# Binder swaps against an EthD domain-containing protein

The target is an EthD domain-containing protein from Sphingomonadales.

Target sequence: MTVTVITLLKRREGMSREDFRDYYETSHRHIGEKVLSGYATRYVRRFLTPTDGVDQTCDADVVMEIDFPDEATRDACFAAMGDPETIAMIVEDEKKLFDRSRIRTFSVTEAVSDLPPVG

Starting minibinder: DEEEEEEEEEREEIREEFEELVEELERKIDEEEDDDDEERKVLESLKILLPVFDEFNLNPEEVKIMLKEMREKLKEDDFEEIKEIIGDFFLNL

Predicted complex (target, then binder):
């Protein structure tokens, strides 16, 4: 049974939404791909823009999603991330883009409706 | 300014708790005659993370919870779970 984890991420102070996305996708994403290879089946970044155009301090800027094939694989990935070389790499790069005080990670329970086809 | 003083006292308290955890693990490893690679790697990871609290604007309540969990697992000699706690807390990919 697929296991999904979501992290809500906030850009660091002084960074525009455009600069944040650019750095994330040109640099930080590659760290994520390296760390998750062999464990995760899906790694998604969903960049958020408020529909009313109003920035609020409480807003996240990204919903980051990781899918694992099962809990054992997720746990093994998390343990591998706790390795000193890996954690040092993650921590050093996150200084460049995230407000660490506003990060939260969630396990996901999904409920899906069957809807008629469009059209 | 009183809010700033309370925040600084809370950060210092957390730093002390983190340092105590590191020292407890150091003592545990020193007392063991086994060359346990996993324990040494966990210690190394904790030492890397110690200055991170000062460099990042971390949420003190979240750090206290993480430290409490790690101390509980250290008492159980569950180093795999300590690594998982670290990975979960820093899942910033």
């Amino acid at each position: 049974m697929t296991v999904t984890v979501i992290t809500l991420l906030k850009r660091r102070e002084g960074m525009s939404r455009e600069d944040f996305r650019d750095y994330y996708e040109t640099s930080h994403r590659h760290i994520g791909e390296k760390v998750l290879s062999g464990y995760a089946t899906r790694y998604v970044r969903r960049f958020l823009t408020p529909t009313d155009g109003v920035d609020q301090t409480c807003d996240a800027d990204v919903v980051m999603e990781i899918d694992f094939p099962d809990e054992a694989t997720r746990d093994a990935c998390f343990a591998a991330m706790g390795d000193p070389e890996t954690i040092a790499m993650i921590v050093e790069d996150e200084k460049k883009l995230f407000d660490r005080s506003r990060i939260r990670t969630f396990s996901v329970t999904e409920a899906v409706s069957d809807l008629p086809p469009v059209g | 300014d009183e809010e700033e003083e309370e925040e600084e006292e809370e950060r210092e308290e957390i730093r002390e708790e983190f340092e105590e955890l590191v020292e407890e693990l150091e003592r545990k490893i020193d007392e063991e005659e086994d060359d346990d690679d996993e324990e040494r790697k966990v210690l190394e990871s904790l030492k890397i993370l110690l200055p991170v609290f000062d460099e990042f604007n971390l949420n003190p309540e979240e750090v206290k919870i993480m430290l409490k969990e790690m101390r509980e697992k250290l008492k159980e000699d569950d180093f795999e779970e300590i690594k998982e706690i670290i990975g979960d807390f820093f899942l910033n990919l």

Every structure and binding outcome here is computed, and none has been measured.

## K41→N + L49→F + E84→P

Binder K41 forms a salt bridge with target D83, L49 grazes target I87 and V91, and E84 lies against target D75 and A79. How does this mutant fare?

Result: Predicted binding is greatly reduced. N41 hydrogen-bonds to D83, F49 makes no lasting contact, and P84 meets target F78 and A79. Proline may distort the binder's fourth helix.

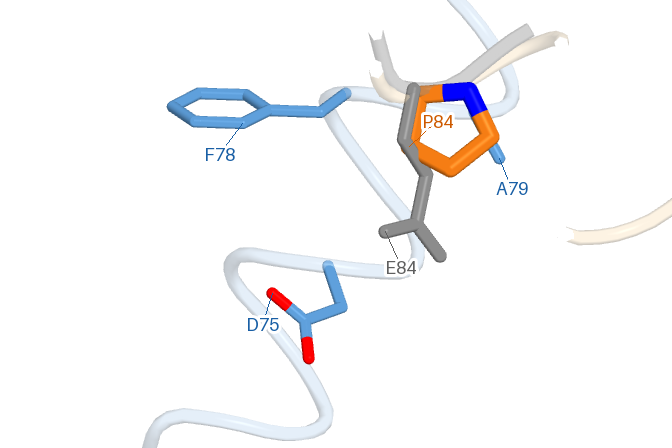
E84→P near target D75, F78 and A79, with the old side chain gray, the new orange and the target blue. Here and below, any dashes link polar atoms that lie close in one sampled model; the text counts only contacts that most of the models share.

## V52→I + F56→V + L91→E

In the binder's loops, V52 touches target V91, F56 covers target V91, E94, K95 and R100, and L91 meets target V5, I66, F78 and M81. What follows?

Result: The mutant is predicted to bind far worse, with no reliable placement. Putting a charge among nonpolar residues at 91 is a plausible cause.

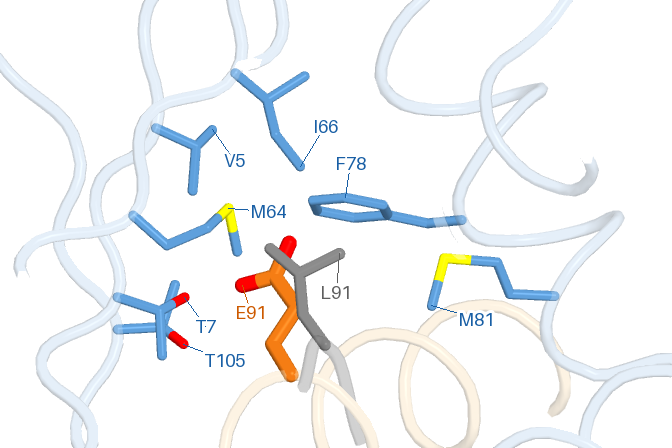
L91→E, overlaid on the parent pose, near target I66, F78 and M81.

## E55→L + I86→M

Binder E55 pairs with target K95, while I86 rests on target G82 and I87. What do these swaps do?

Result: Predicted binding drops sharply, and the pose is uncertain. Leucine cannot form the salt bridge, which may contribute.

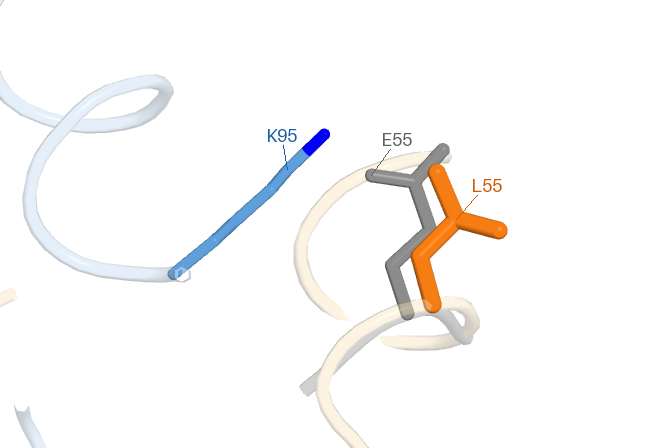
E55→L, overlaid on the parent pose, beside target K95.

## S45→W + I86→M + L91→R + N92→I

Binder S45 hydrogen-bonds to target G82's backbone, I86 touches G82, L91 occupies the nonpolar pocket, and N92 hydrogen-bonds to target H28 and E94. How does binding respond?

Result: The change is computed to be very unfavorable, leaving no dependable pose. Added bulk, buried charge or lost hydrogen bonds could each be responsible.

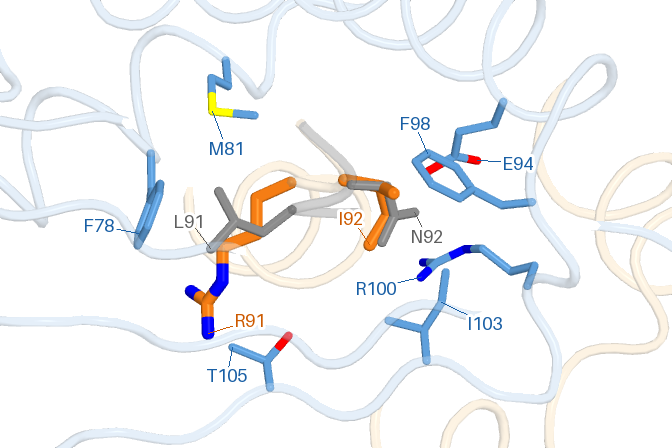
N92→I and L91→R near target F78, M81, E94 and F98.

## K41→P + E84→R + I86→S + D88→N

Binder K41 pairs with target D83, E84 sits near the like-charged target D75, I86 touches target G82 and I87, and D88 meets target F78. What is the net effect?

Result: Predicted binding is essentially unchanged, so the parent sequence stays. P41 loses the salt bridge, S86 only brushes I87, N88 keeps F78, and R84 touches D75, F78 and A79. Relieving repulsion may offset the losses.

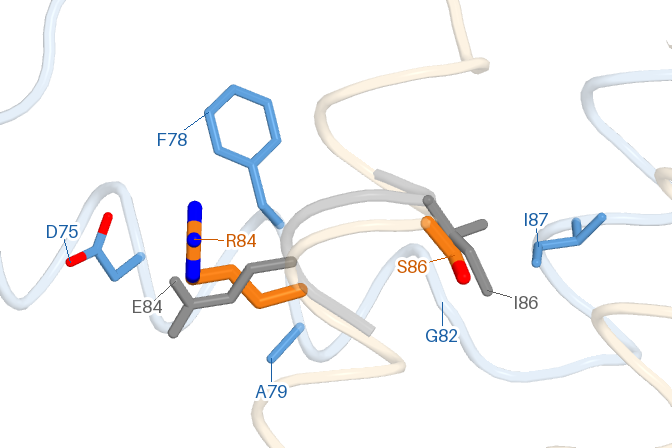
E84→R and I86→S near target D75, F78, A79 and I87.

## S45→N + E84→L + I86→S + N92→K

Binder S45 and N92 hydrogen-bond to target G82 and E94 respectively, while E84 and I86 lie along target A79 and I87. What happens?

Result: Predicted binding is heavily reduced, and no pose is trustworthy. S86 was tolerated before, so suspicion falls on the others, perhaps through disrupted hydrogen bonds.

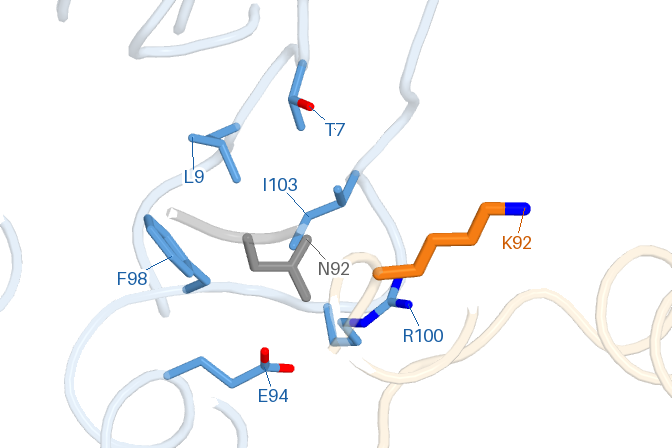
N92→K, overlaid on the parent pose, near target E94, F98 and I103.

## K41→R + E55→F + K83→V + F90→Y

Binder K41 and E55 make salt bridges, K83 touches target A79, and F90 contacts target I87 and V91. How does the mutant compare?

Result: It is predicted to bind much worse and cannot be placed confidently. Losing E55's charge or adding a hydroxyl near nonpolar residues may be costly.

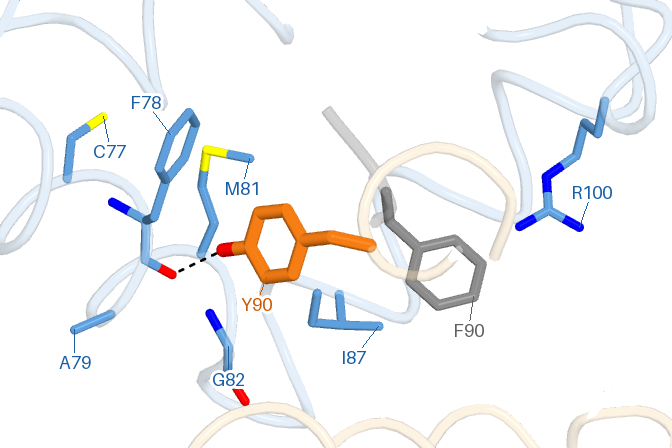
F90→Y near target M81, I87 and R100.

## F56→L + L91→Y + N92→Y

Binder F56 spans target V91 to R100, L91 sits by target I66 and F78, and N92 bonds to target E94. What do these swaps bring?

Result: Predicted binding is reduced. L56 keeps only R100, Y91 trades I66 for target T105, and Y92 loses the E94 hydrogen bond. Any of these losses could matter.

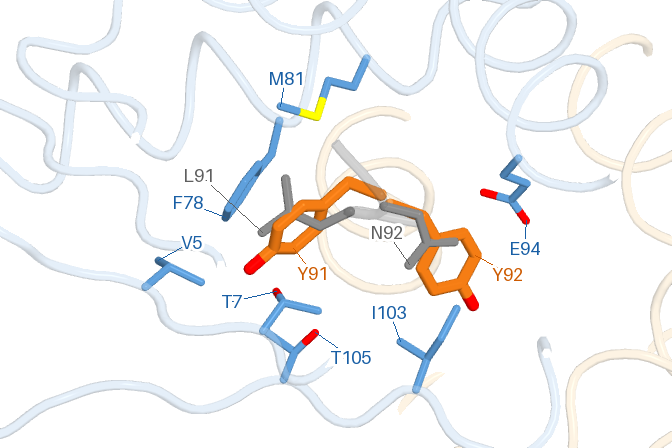
N92→Y and L91→Y near target F78, M81, E94 and T105.

## K83→L + I86→L

On the binder's fourth helix, K83 touches target A79, and I86 touches target G82 and I87. How do two leucines fare?

Result: Predicted binding is improved, and this becomes the parent sequence. L83 covers A79 and G82, while L86 only skims I87. Leucine probably suits that small-residue surface and favors the helix, though neither swap is tested alone.

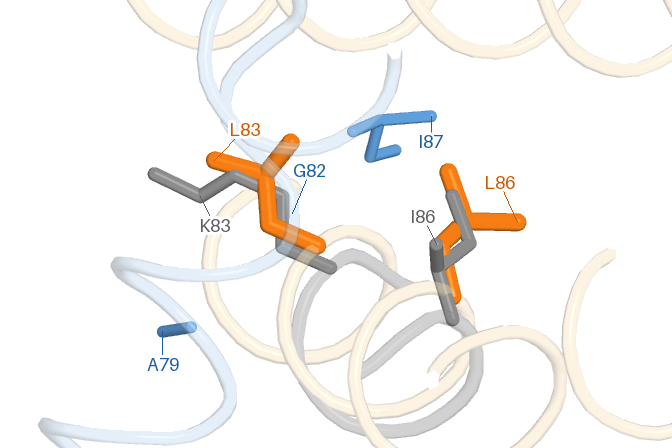
K83→L and I86→L beside target A79, G82 and I87.

## L58→M + L83→V + F89→Y + F90→H

Binder L83 rests on target A79 and G82, while L58, F89 and F90 graze target R100. What is the outcome?

Result: The swaps are computed to be strongly unfavorable. V83 keeps both contacts, M58 and Y89 have no stable ones, and H90 brushes target E94. Such small contact changes do not explain the drop.

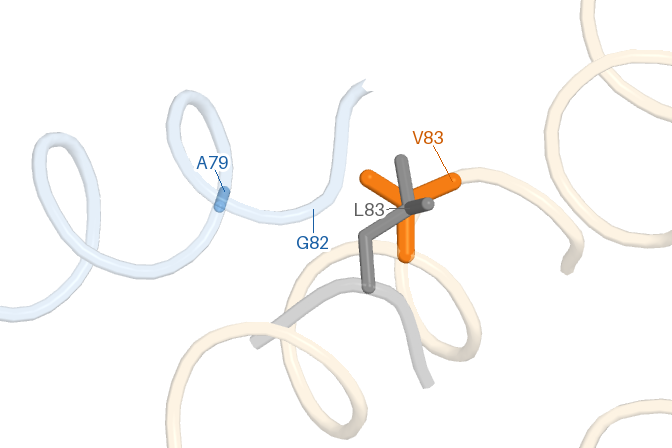
L83→V beside target A79 and G82.

## K41→V + E55→Y + L91→F

Binder K41 and E55 pair with target D83 and K95, and L91 now meets target M81, I87 and I90. What do larger nonpolar surfaces do here?

Result: Predicted binding falls steeply, with no convincing pose. Both salt bridges become impossible, and phenylalanine may crowd the pocket.

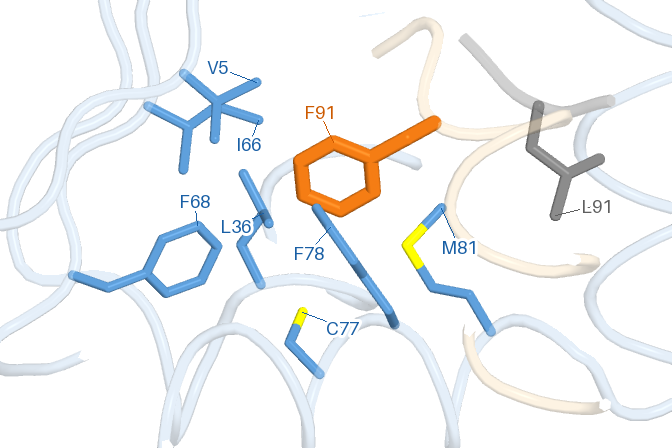
L91→F near target I66, F78 and M81.

## E44→P + F56→Y

Binder E44 touches target P84, and F56 lies on target V91, K95 and R100. How does this pair perform?

Result: It is predicted to bind far worse. P44 still touches P84, but Y56 retains only R100. Lost packing or proline strain in the second helix may be the cause.

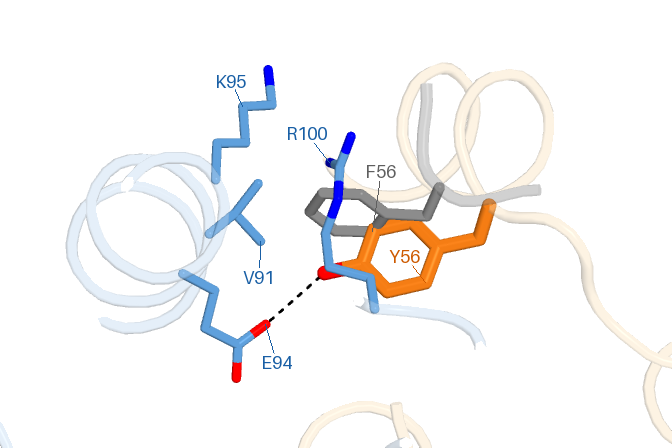
F56→Y near target V91, E94, K95 and R100.

## K41→H + V52→T + E55→L

Binder K41 pairs with target D83, V52 touches target V91, and E55 pairs with target K95. Where does this mutant land?

Result: Predicted binding is reduced. H41 hydrogen-bonds to D83, while T52 and L55 make only glancing contacts. Weaker charge pairing is a likely contributor.

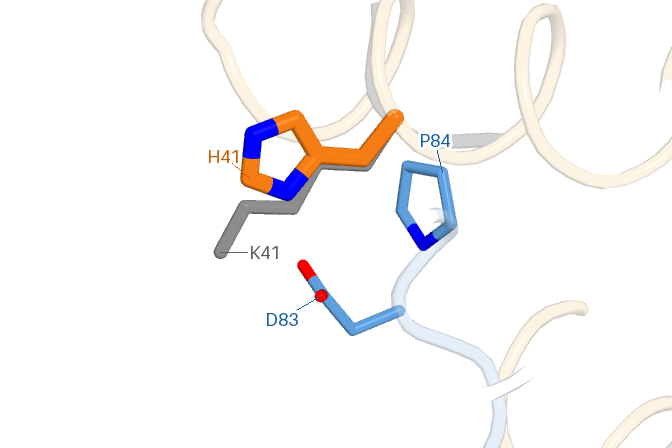
K41→H beside target D83 and P84.

## E84→I + D88→A + L93→V

Binder E84 sits near target D75, and D88 touches target F78. Terminal L93 meets target G32, V35, L36, Y43, M81 and I90. What changes?

Result: The mutant is predicted to bind better and becomes the parent sequence. I84 adds F78, A88 keeps it, and V93 retains backbone hydrogen bonds to target Y24 and Y43 despite fewer contacts. Removing acids near D75 and F78 plausibly helps.

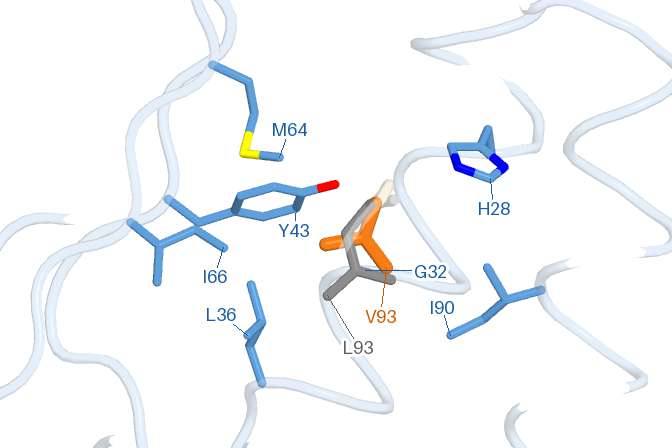
L93→V near target G32, L36, Y43 and I90.

## E55→S + F89→L

Binder E55 pairs with target K95, and F89 lies on target R100, bonding to it through the backbone. What results?

Result: The change is computed to be unfavorable. S55 hydrogen-bonds to target R100 and S101, L89 loses contact, and binder F56 leaves target V91 and K95. The new bonds apparently fail to compensate.

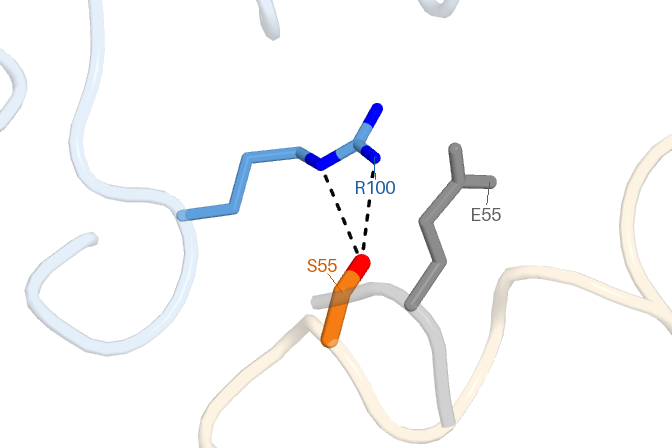
E55→S beside target R100, with the old binder overlaid on the new pose.

## L83→Y + V93→G

Binder L83 covers target A79 and G82, and V93 nestles among target G32, L36, Y43 and I90. How does binding respond?

Result: Predicted binding is greatly reduced. Y83 keeps only A79, and G93 holds its backbone bonds but loses all packing. An emptied pocket probably contributes.

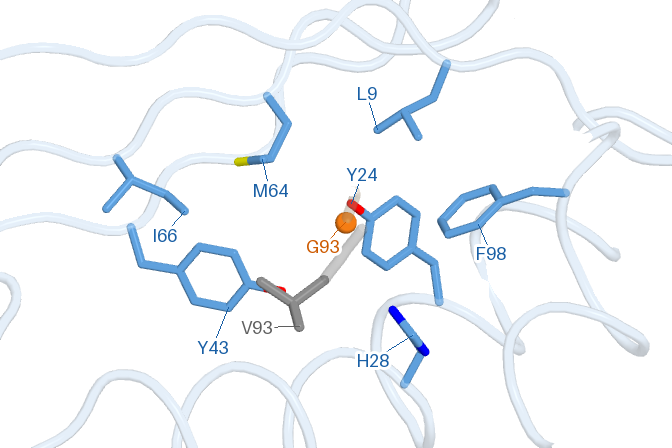
V93→G near target Y24, H28 and Y43.

## N57→T + L58→E + K68→Q + L91→A

Binder N57 grazes target S101, L58 touches target R100, K68 has no regular contact, and L91 meets target I66, F78 and M81. What is the effect?

Result: Predicted binding is improved, and these swaps are kept. E58 forms a salt bridge with target R102, and binder E55 switches from target K95 to R100. A91 touches target M81 and I90, while T57 and Q68 make no steady contact. Charge matching may help, though no swap is isolated.

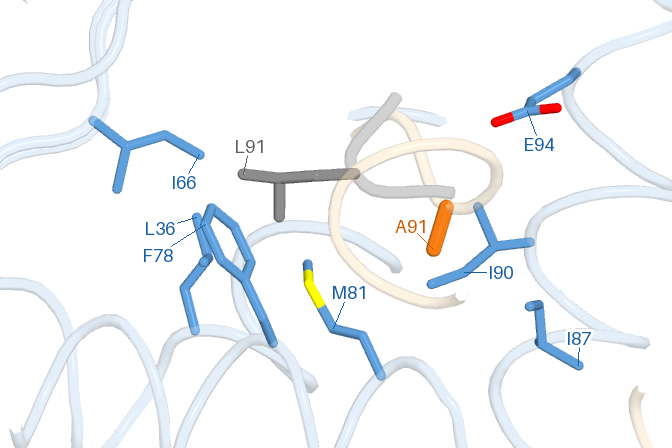
L91→A near target F78, M81 and I90.

## The best design and what the target wants

The best design carries K83→L + I86→L, then E84→I + D88→A + L93→V, then N57→T + L58→E + K68→Q + L91→A. It is predicted to bind far better than the start, with a confidently modelled interface.

Final sequence: DEEEEEEEEEREEIREEFEELVEELERKIDEEEDDDDEERKVLESLKILLPVFDEFTENPEEVKIMLQEMREKLKEDDFEEILIILGAFFANV

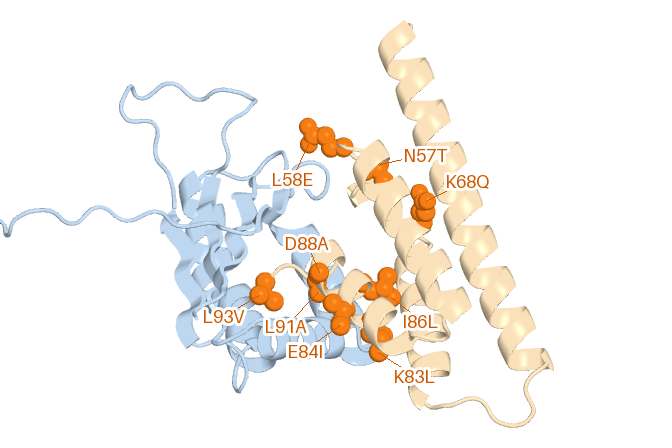
The final complex, with the target pale blue, the binder pale orange and changed side chains as orange spheres.

The predictions favor a binder tail anchored by backbone hydrogen bonds to target Y24, H28 and Y43. They favor a nonpolar side chain at binder 93, asparagine at 92 to bond with target E94, and alanine or leucine at 91. Nonpolar residues at binder 83, 84 and 88 suit target F78, A79 and G82.

Acids at binder 55, 58 and 62 complement target R100, R102 and R104, with phenylalanine at 56 lying against R100. Binder S45 and I48 hold the stretch from target G82 to A88, while K41's salt bridge appears dispensable.

Because swaps came in groups, the cautions are inferences. The predictions disfavor charged or aromatic residues at binder 91, glycine at 93, proline at 44 or 84, and replacing E55, F56 or N92.